Student: The target is ribulose phosphate epimerase from Vibrio: MNSRNWLQGNGVRRLSVGVTAADWRNITDSLAALDPKSEWLHLDVMDGQFCPKLTCGAWLIDALPKGFIIDAHVMTYSALAQAMQLAKNGAHIVTLQYEALENAVDALLALEPYRVSYQGNDFPLMRGISLCPETDLDVINALLPHIEMVQLLSLDPRSGEKMEQEAFAARLKELIQRVKDSDHSPMISVDGSMSLSLAEASVALGANIIVSGSALFKDEQLSTNLETWKKHLYR

The starting nanobody, numbered sequentially like the target: QVQLVETGGGLVQPGGSLRLSCTASGFTFSISVMTWYRQAPGKQRELVAVIDPDGDKKNYTDSVRGRFTISRDNTKNMVYLQMNSLKPEDTAVYYCNVYSNNSWGQGTQVTVSS

Structure prediction before any mutation:
Amino acid sequence: MNSRNWLQGNGVRRLSVGVTAADWRNITDSLAALDPKSEWLHLDVMDGQFCPKLTCGAWLIDALPKGFIIDAHVMTYSALAQAMQLAKNGAHIVTLQYEALENAVDALLALEPYRVSYQGNDFPLMRGISLCPETDLDVINALLPHIEMVQLLSLDPRSGEKMEQEAFAARLKELIQRVKDSDHSPMISVDGSMSLSLAEASVALGANIIVSGSALFKDEQLSTNLETWKKHLYR
Amino acid sequence: QVQLVETGGGLVQPGGSLRLSCTASGFTFSISVMTWYRQAPGKQRELVAVIDPDGDKKNYTDSVRGRFTISRDNTKNMVYLQMNSLKPEDTAVYYCNVYSNNSWGQGTQVTVSS
């Protein structure tokens, strides 16, 4: 396949751990149980305008433990500018929220020449598109030539409304089939208040990247929760 | 108010060159992604080139790659499009813009004809 999708393994799954749920008063200790060879760090970048939360930007990358793949999800009306700053600060993947973009293809083309460093080597920036629950999957047809990851949300970040789990699984199955029927092979990422049961179902359907935050940090038991999730998802 | 003034168009023979200029105001130019679009008669406006705020990263539509060069001068709030090896298919009105802005200048006509 093309060299732009340098993180795509031969079907191996990864947890992308949402750092927003960590204890930001002591972020190094809060993330200490994570292994950069096993987990990614997921940054949710929100502007308080596209969705009601205001979170972080590219500056947070400097405060994170080194060695991890940085998987940024940009949910801002200034999405392209934020994605460029994230890439320059060391994000390896920038995923743009489709519904926040005026022209998704133009934004993806603007990001195409960006490069990132990982373990001393130079790689293309991995570009993603994230879709809210209500967005018609047909929109991916024009995007597939320009992305290395597509993310499906089980929760709309604008309203907080969650999909029923069976409806989400059906939608994910349809997305995976559309990708298989295409000439392209982006990684499939899932996010949105992920439970372990939904994550297991998603992996069984063919998802590659499972984003999880608060469920992993629940009761300040990251180490225990992580062991449980890895046992069920990484096998 | 975003204001965009395109200049430098004209009539040129195939194989010729033109340099388009765009003067931009009404926004913070030095942190903005700048673009060139073109619109041929009867067709939709299409992206031609894009340049990041620092001028370091550039991209082009396939039909112009290798022939056109986008550049910018942040001290003058200007963006440029150097067009070489022009073909009749490049005939269009050319527009600059800041990414995601939905207001357009008048553009500048480029006509490539023998």
């Amino acid at each position: 396949m093309n060299s732009r999708n340098w993180l795509q393994g031969n079907g191996v799954r990864r947890l992308s751990v949402g750092v927003t749920a960590a204890d930001w008063r002591n972020i190094t200790d809060s993330l200490a149980a994570l292994d950069p060879k096993s987990e990614w760090l997921h940054l949710d970048v929100m502007d308080g305008q596209f969705c009601p939360k205001l979170t972080c930007g590219a500056w947070l990358i400097d405060a994170l433990p080194k060695g991890f793949i940085i998987d940024a999800h940009v949910m801002t009306y200034s999405a392209l500018a934020q994605a460029m700053q994230l890439a320059k600060n060391g994000a390896h993947i920038v995923t743009l929220q489709y519904e926040a973009l005026e022209n998704a293809v133009d934004a993806l083309l603007a990001l195409e020449p960006y490069r990132v460093s990982y373990q001393g080597n130079d790689f293309p920036l991995m570009r993603g598109i994230s879709l809210c629950p209500e967005t018609d999957l047909d929109v991916i047809n024009a995007l597939l030539p320009h992305i290395e990851m597509v993310q499906l949300l089980s929760l709309d970040p604008r309203s907080g409304e969650k999909m029923e789990q069976e409806a989400f699984a059906a939608r994910l199955k349809e997305l995976i089939q559309r990708v298989k029927d295409s000439d392209h092979s982006p990684m499939i990422s899932v996010d949105g208040s992920m439970s372990l049961s939904l994550a297991e179902a998603s992996v069984a359907l063919g998802a590659n990247i499972i984003v999880s935050g608060s469920a992993l940090f629940k009761d300040e038991q990251l180490s225990t929760n992580l062991e449980t999730w890895k046992k069920h998802l990484y096998r | 108010q975003v204001q965009l003034v395109e200049t430098g168009g004209g009539l040129v023979q195939p194989g010729g060159s033109l340099r388009l200029s765009c003067t931009a105001s009404g926004f913070t130019f030095s942190i903005s992604v700048m673009t060139w679009y073109r619109q041929a008669p009867g067709k939709q406006r299409e992206l031609v080139a894009v340049i990041d705020p620092d001028g370091d990263k550039k991209n082009y539509t396939d039909s112009v790659r290798g022939r056109f060069t986008i550049s910018r001068d942040n001290t003058k709030n200007m963006v440029y499009l150097q067009m070489n090896s022009l073909k009749p298919e490049d005939t269009a009105v050319y527009y600059c813009n800041v990414y995601s802005n939905n207001s357009w200048g008048q553009g500048t006509q480029v006509t490539v004809s023998s």

Tutor: Every structure and binding outcome here is computed, and nothing is measured.

Student: In the first round, does D52E/K58Y in the binder improve binding to the target?

Tutor: No, it makes predicted binding far worse. In CDR2, D52 lies against the target's M84, forms a salt bridge with K88 and hydrogen-bonds to Y114, while the binder's K58 only grazes target P113. The variant has no reliable bound pose. Glutamate keeps the charge but may be too long for this spot, though K58Y could share the blame. The start remains the working design.

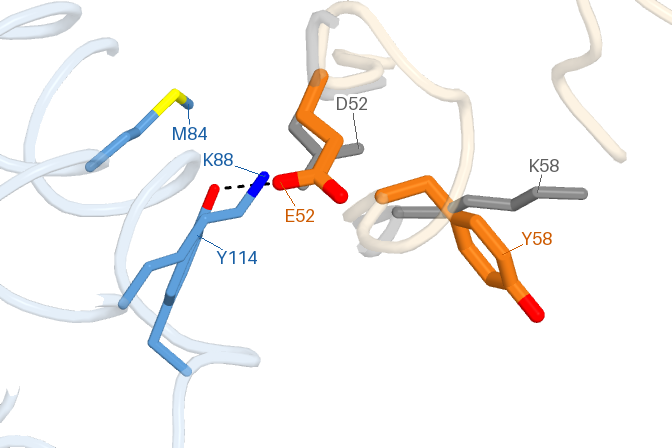
D52E/K58Y near target M84, K88 and Y114, with old side chains gray, new ones orange and target residues blue. Each close-up shows one of several predicted models, with close polar atoms joined by dashes; the text counts only contacts that most of the models share.

Student: V33P/Y99D: good idea or bad idea for binding?

Tutor: Neither, really. Predicted binding holds steady. In CDR1, proline keeps valine's contacts with target L80 and M84 and adds A81. In CDR3, Y99 rests on target L80 and A107 and hydrogen-bonds to the N103 backbone, whereas aspartate touches S78 and L80 and bonds to the L80 backbone. Gains and losses may cancel, and neither replacement is kept.

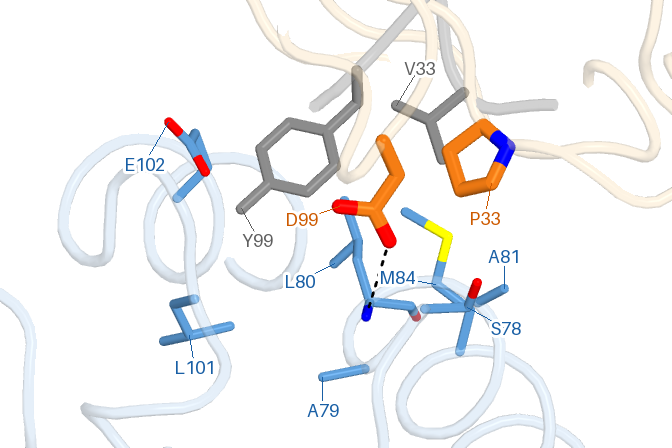
V33P/Y99D beside target S78, L80, A81 and M84.

Student: What verdict would you give V33E/Y99W?

Tutor: Unfavourable; predicted binding falls sharply, so the pair is dropped. There is no trustworthy pose to read new contacts from. Glutamate would put a charge against the target's nonpolar L80 and M84, which is plausibly costly, but the bulkier tryptophan may contribute too.

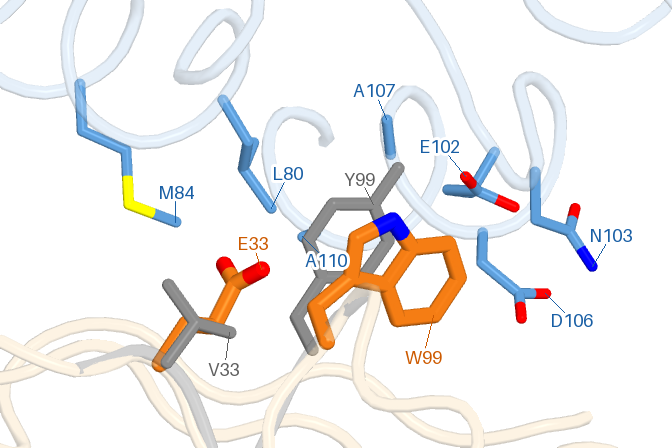
V33E/Y99W laid onto the working design's pose, near target L80, M84, N103 and A107.

Student: Is the V50W/Y99R variant predicted to be the better binder?

Tutor: No, predicted far worse, and it is discarded. The small V50 in CDR2 sits against target A110, where tryptophan may not fit, and arginine would bring a charge toward target L80 and A107. Without a dependable pose, both explanations are tentative.

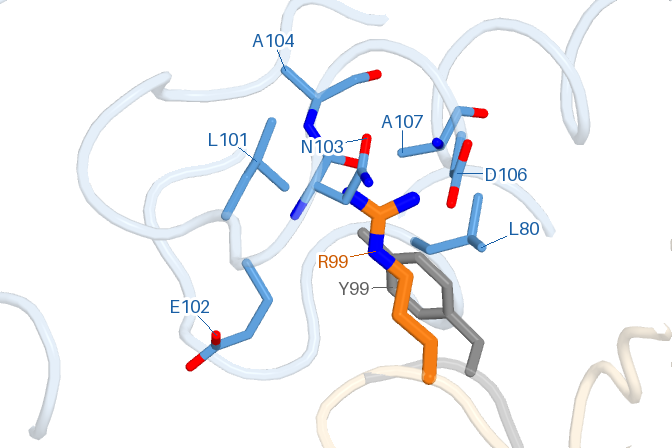
Y99R laid onto the working design's pose, near target L80, N103, D106 and A107.

Student: Is complex formation favoured or disfavoured by V33I/S100T?

Tutor: Neither; it is predicted to be about the same. Like proline, isoleucine adds target A81 to the L80 and M84 contacts, suggesting room for various modest nonpolar side chains. In CDR3, threonine only skims target E102, as serine does. The working design stays.

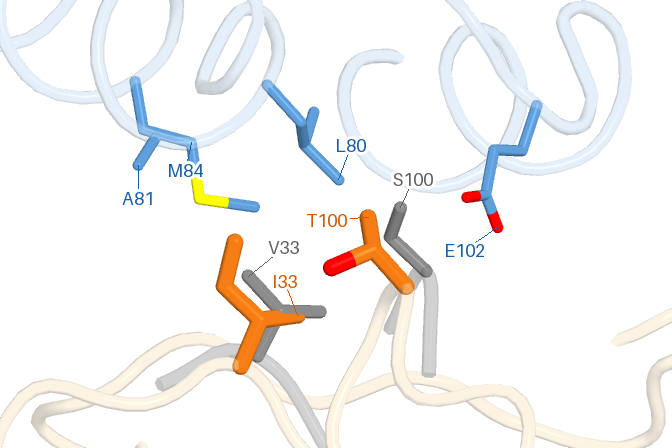
V33I/S100T with target L80, A81, M84 and E102.

Student: Does S32G/N102R improve binding?

Tutor: Yes, predicted binding improves. The binder's N102, in CDR3, has no steady partner, but the long, positive arginine reaches the target's E102, lying against it and forming a salt bridge. Position 32 in CDR1 makes no lasting contact either way. The bridge is the visible gain, although this round cannot separate the two replacements. Both enter the working design.

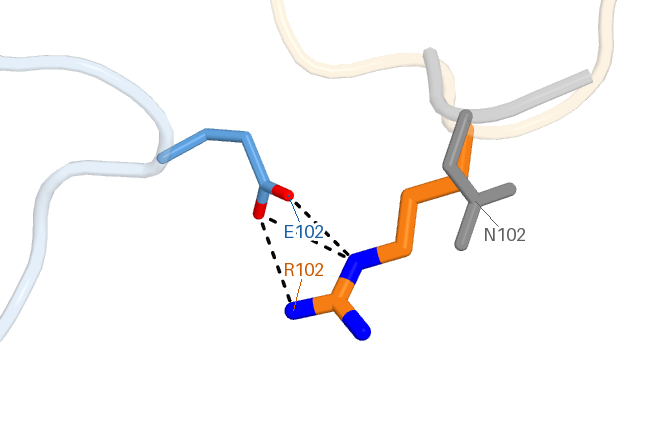
The binder's N102R beside the target's E102.

Student: Is P53G/D54L a good idea or a bad one?

Tutor: A bad one; predicted binding drops steeply. In CDR2, D54 forms a salt bridge with target K88, which uncharged leucine hardly reaches. Glycine gives up proline's faint contact with target M84 and may loosen the loop, and the binder's N59 stops packing against target L109. Neither replacement is kept.

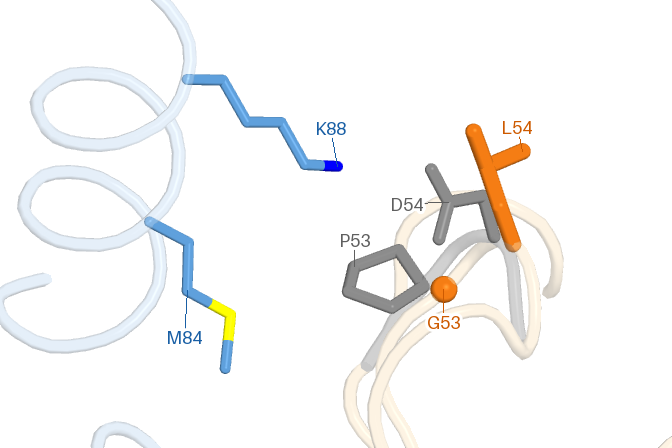
P53G/D54L near target M84 and K88.

Student: What is your verdict on D52E/R102N?

Tutor: Unfavourable; computed binding goes far down, with no convincing pose, and the pair is rejected. Returning to asparagine removes the charge that pairs with target E102, while glutamate may upset the fit D52 has with target M84 and Y114. D52E now features in two large losses, though never alone.

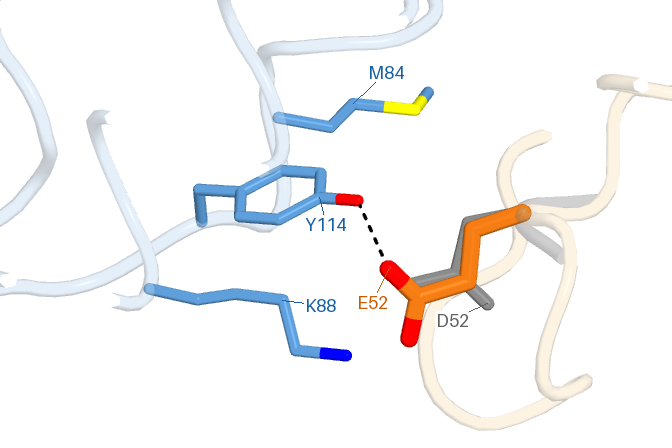
D52E with target M84, K88 and Y114.

Student: Is D52S/Y99W predicted to be the better binder here?

Tutor: No, predicted worse. Serine loses the hydrogen bond to target Y114 and only brushes that residue and M84. Tryptophan covers target L80, D106 and A107, so it can be accommodated, but it lacks the bond to the N103 backbone. Elsewhere, binder V33 gains target A81, and binder N59 loses its packing against L109. The working design is unchanged.

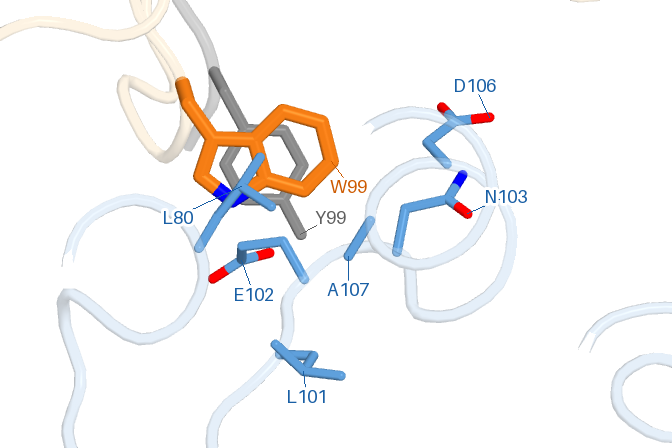
Y99W among target L80, N103, D106 and A107.

Student: Does D52I/Y99H favour or disfavour the complex?

Tutor: It strongly disfavours it in the prediction, and is set aside. Isoleucine's side chain cannot make aspartate's hydrogen bond to target Y114, and histidine offers target L80 and A107 a smaller, more polar ring. These are inferences, since the variant cannot be placed with confidence.

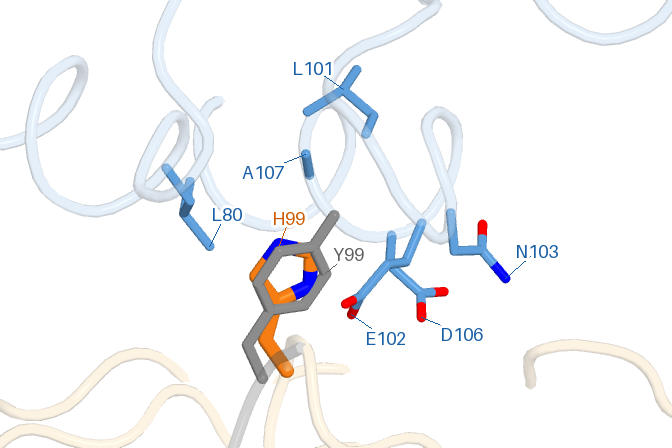
Y99H near target L80, N103, D106 and A107.

Student: Does V50A/D52N improve binding?

Tutor: No, it makes predicted binding much worse, again without a reliable pose, so neither is adopted. Alanine may fall short of target A110, which valine reaches. Asparagine keeps aspartate's size but removes a negative charge near target K88. Either change could be responsible.

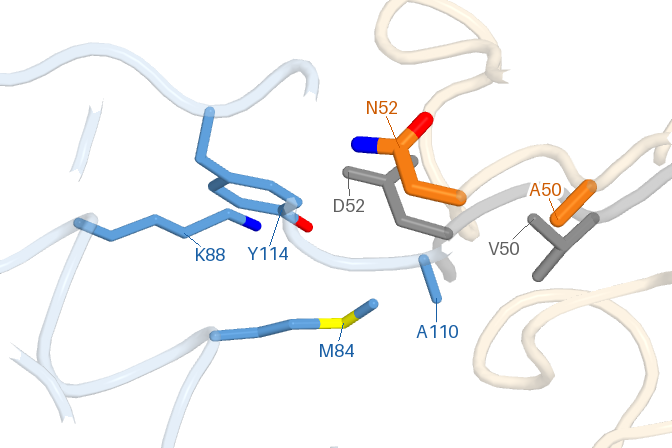
V50A/D52N with target M84, K88, A110 and Y114.

Student: K58S/S100G: good idea or bad idea?

Tutor: Good idea; predicted affinity rises, and both join the working design. The contacts do little to explain it. Before and after, position 58 only grazes target P113, and position 100 only grazes target E102. The binder's Y99 gains packing against target N103, while its N59 loses packing against L109.

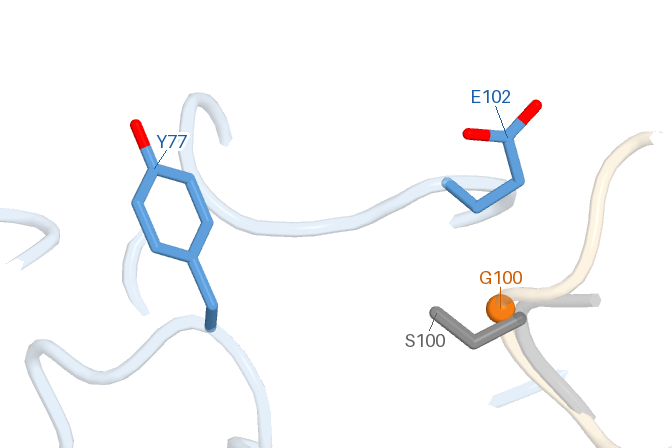
S100G near target Y77 and E102.

Student: What verdict would you give Y99F/G100N?

Tutor: Favourable; modelled binding goes up. Lacking the hydroxyl, phenylalanine gives up the bond to the target's N103 backbone, but its ring lies on L80, D106 and A107. Where glycine scarcely touches the target, asparagine packs against E102 and hydrogen-bonds to the backbone of Y77, A100 and E102. An amide both donates and accepts hydrogen bonds, which suits exposed backbone. That may outweigh the losses, including binder D52's packing against target Y114, though neither replacement is tested alone. Both are kept.

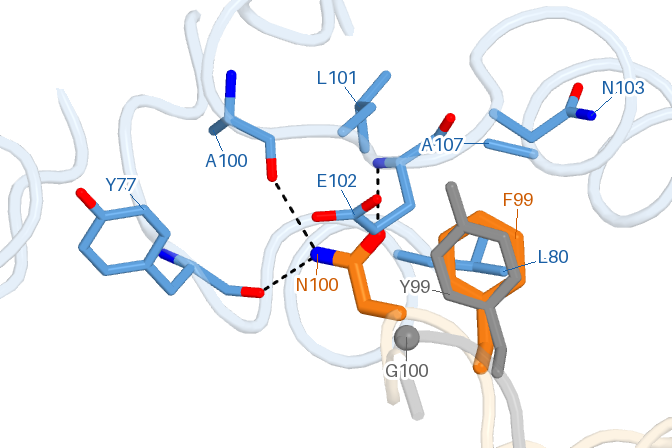
Y99F/G100N among target Y77, L80, A100, E102 and A107.

Student: Is the I31Y/N100H variant predicted to bind better?

Tutor: No, predicted worse. Histidine rests against target Y77 but loses asparagine's backbone hydrogen bonds and its packing against target E102. Position 31 in CDR1 only brushes target A81 with either side chain, so the lost bonds are the likelier cause. The pair is dropped.

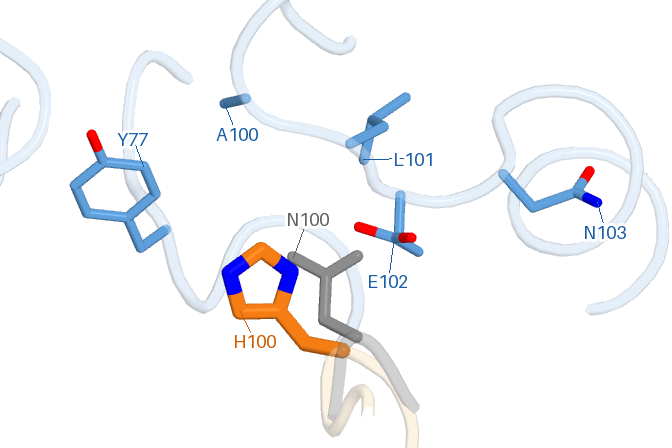
N100H beside target Y77, A100 and E102.

Student: Which design comes out best overall?

Tutor: The one carrying S32G/K58S/Y99F/S100N/N102R. It is predicted to bind far better than the start, with a confidently modelled interface: QVQLVETGGGLVQPGGSLRLSCTASGFTFSIGVMTWYRQAPGKQRELVAVIDPDGDKSNYTDSVRGRFTISRDNTKNMVYLQMNSLKPEDTAVYYCNVFNNRSWGQGTQVTVSS

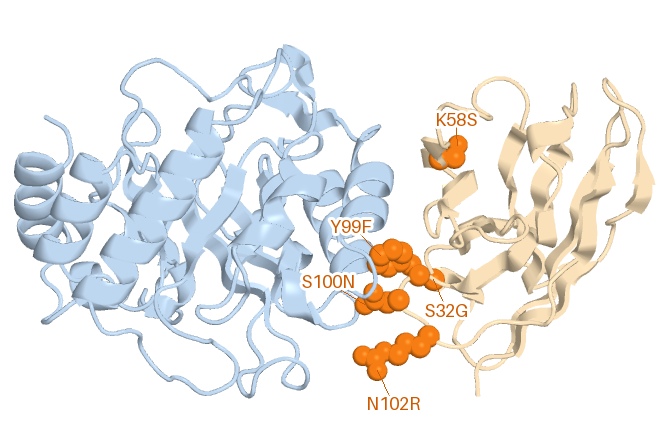
The final complex, with the target pale blue, the binder pale orange and side chains that differ from the start as orange spheres.

Student: So what does this target want from a binder?

Tutor: The predictions favour nonpolar cover for its helices: a modest side chain at binder position 33 against L80, A81 and M84, valine at 50 against A110, and phenylalanine at 99 against L80, D106 and A107. That ring may not be essential, since aspartate is tolerated alongside V33P.

On the target's loops, they favour asparagine at binder position 100 for backbone hydrogen bonds and arginine at 102 to pair with E102. The binder's aspartates at 52 and 54 both pair with target K88, and D52 also bonds to Y114. Binder Y37 and L47 meet target D106, K57 meets P113 and Y114, and N59 bonds to L109 and E112, though these positions are never varied.

The predictions argue against replacing either aspartate, putting a charge at 33, making 50 much larger or smaller, or placing histidine at 100. Each warning comes from paired replacements, so the blame on any single one remains an inference.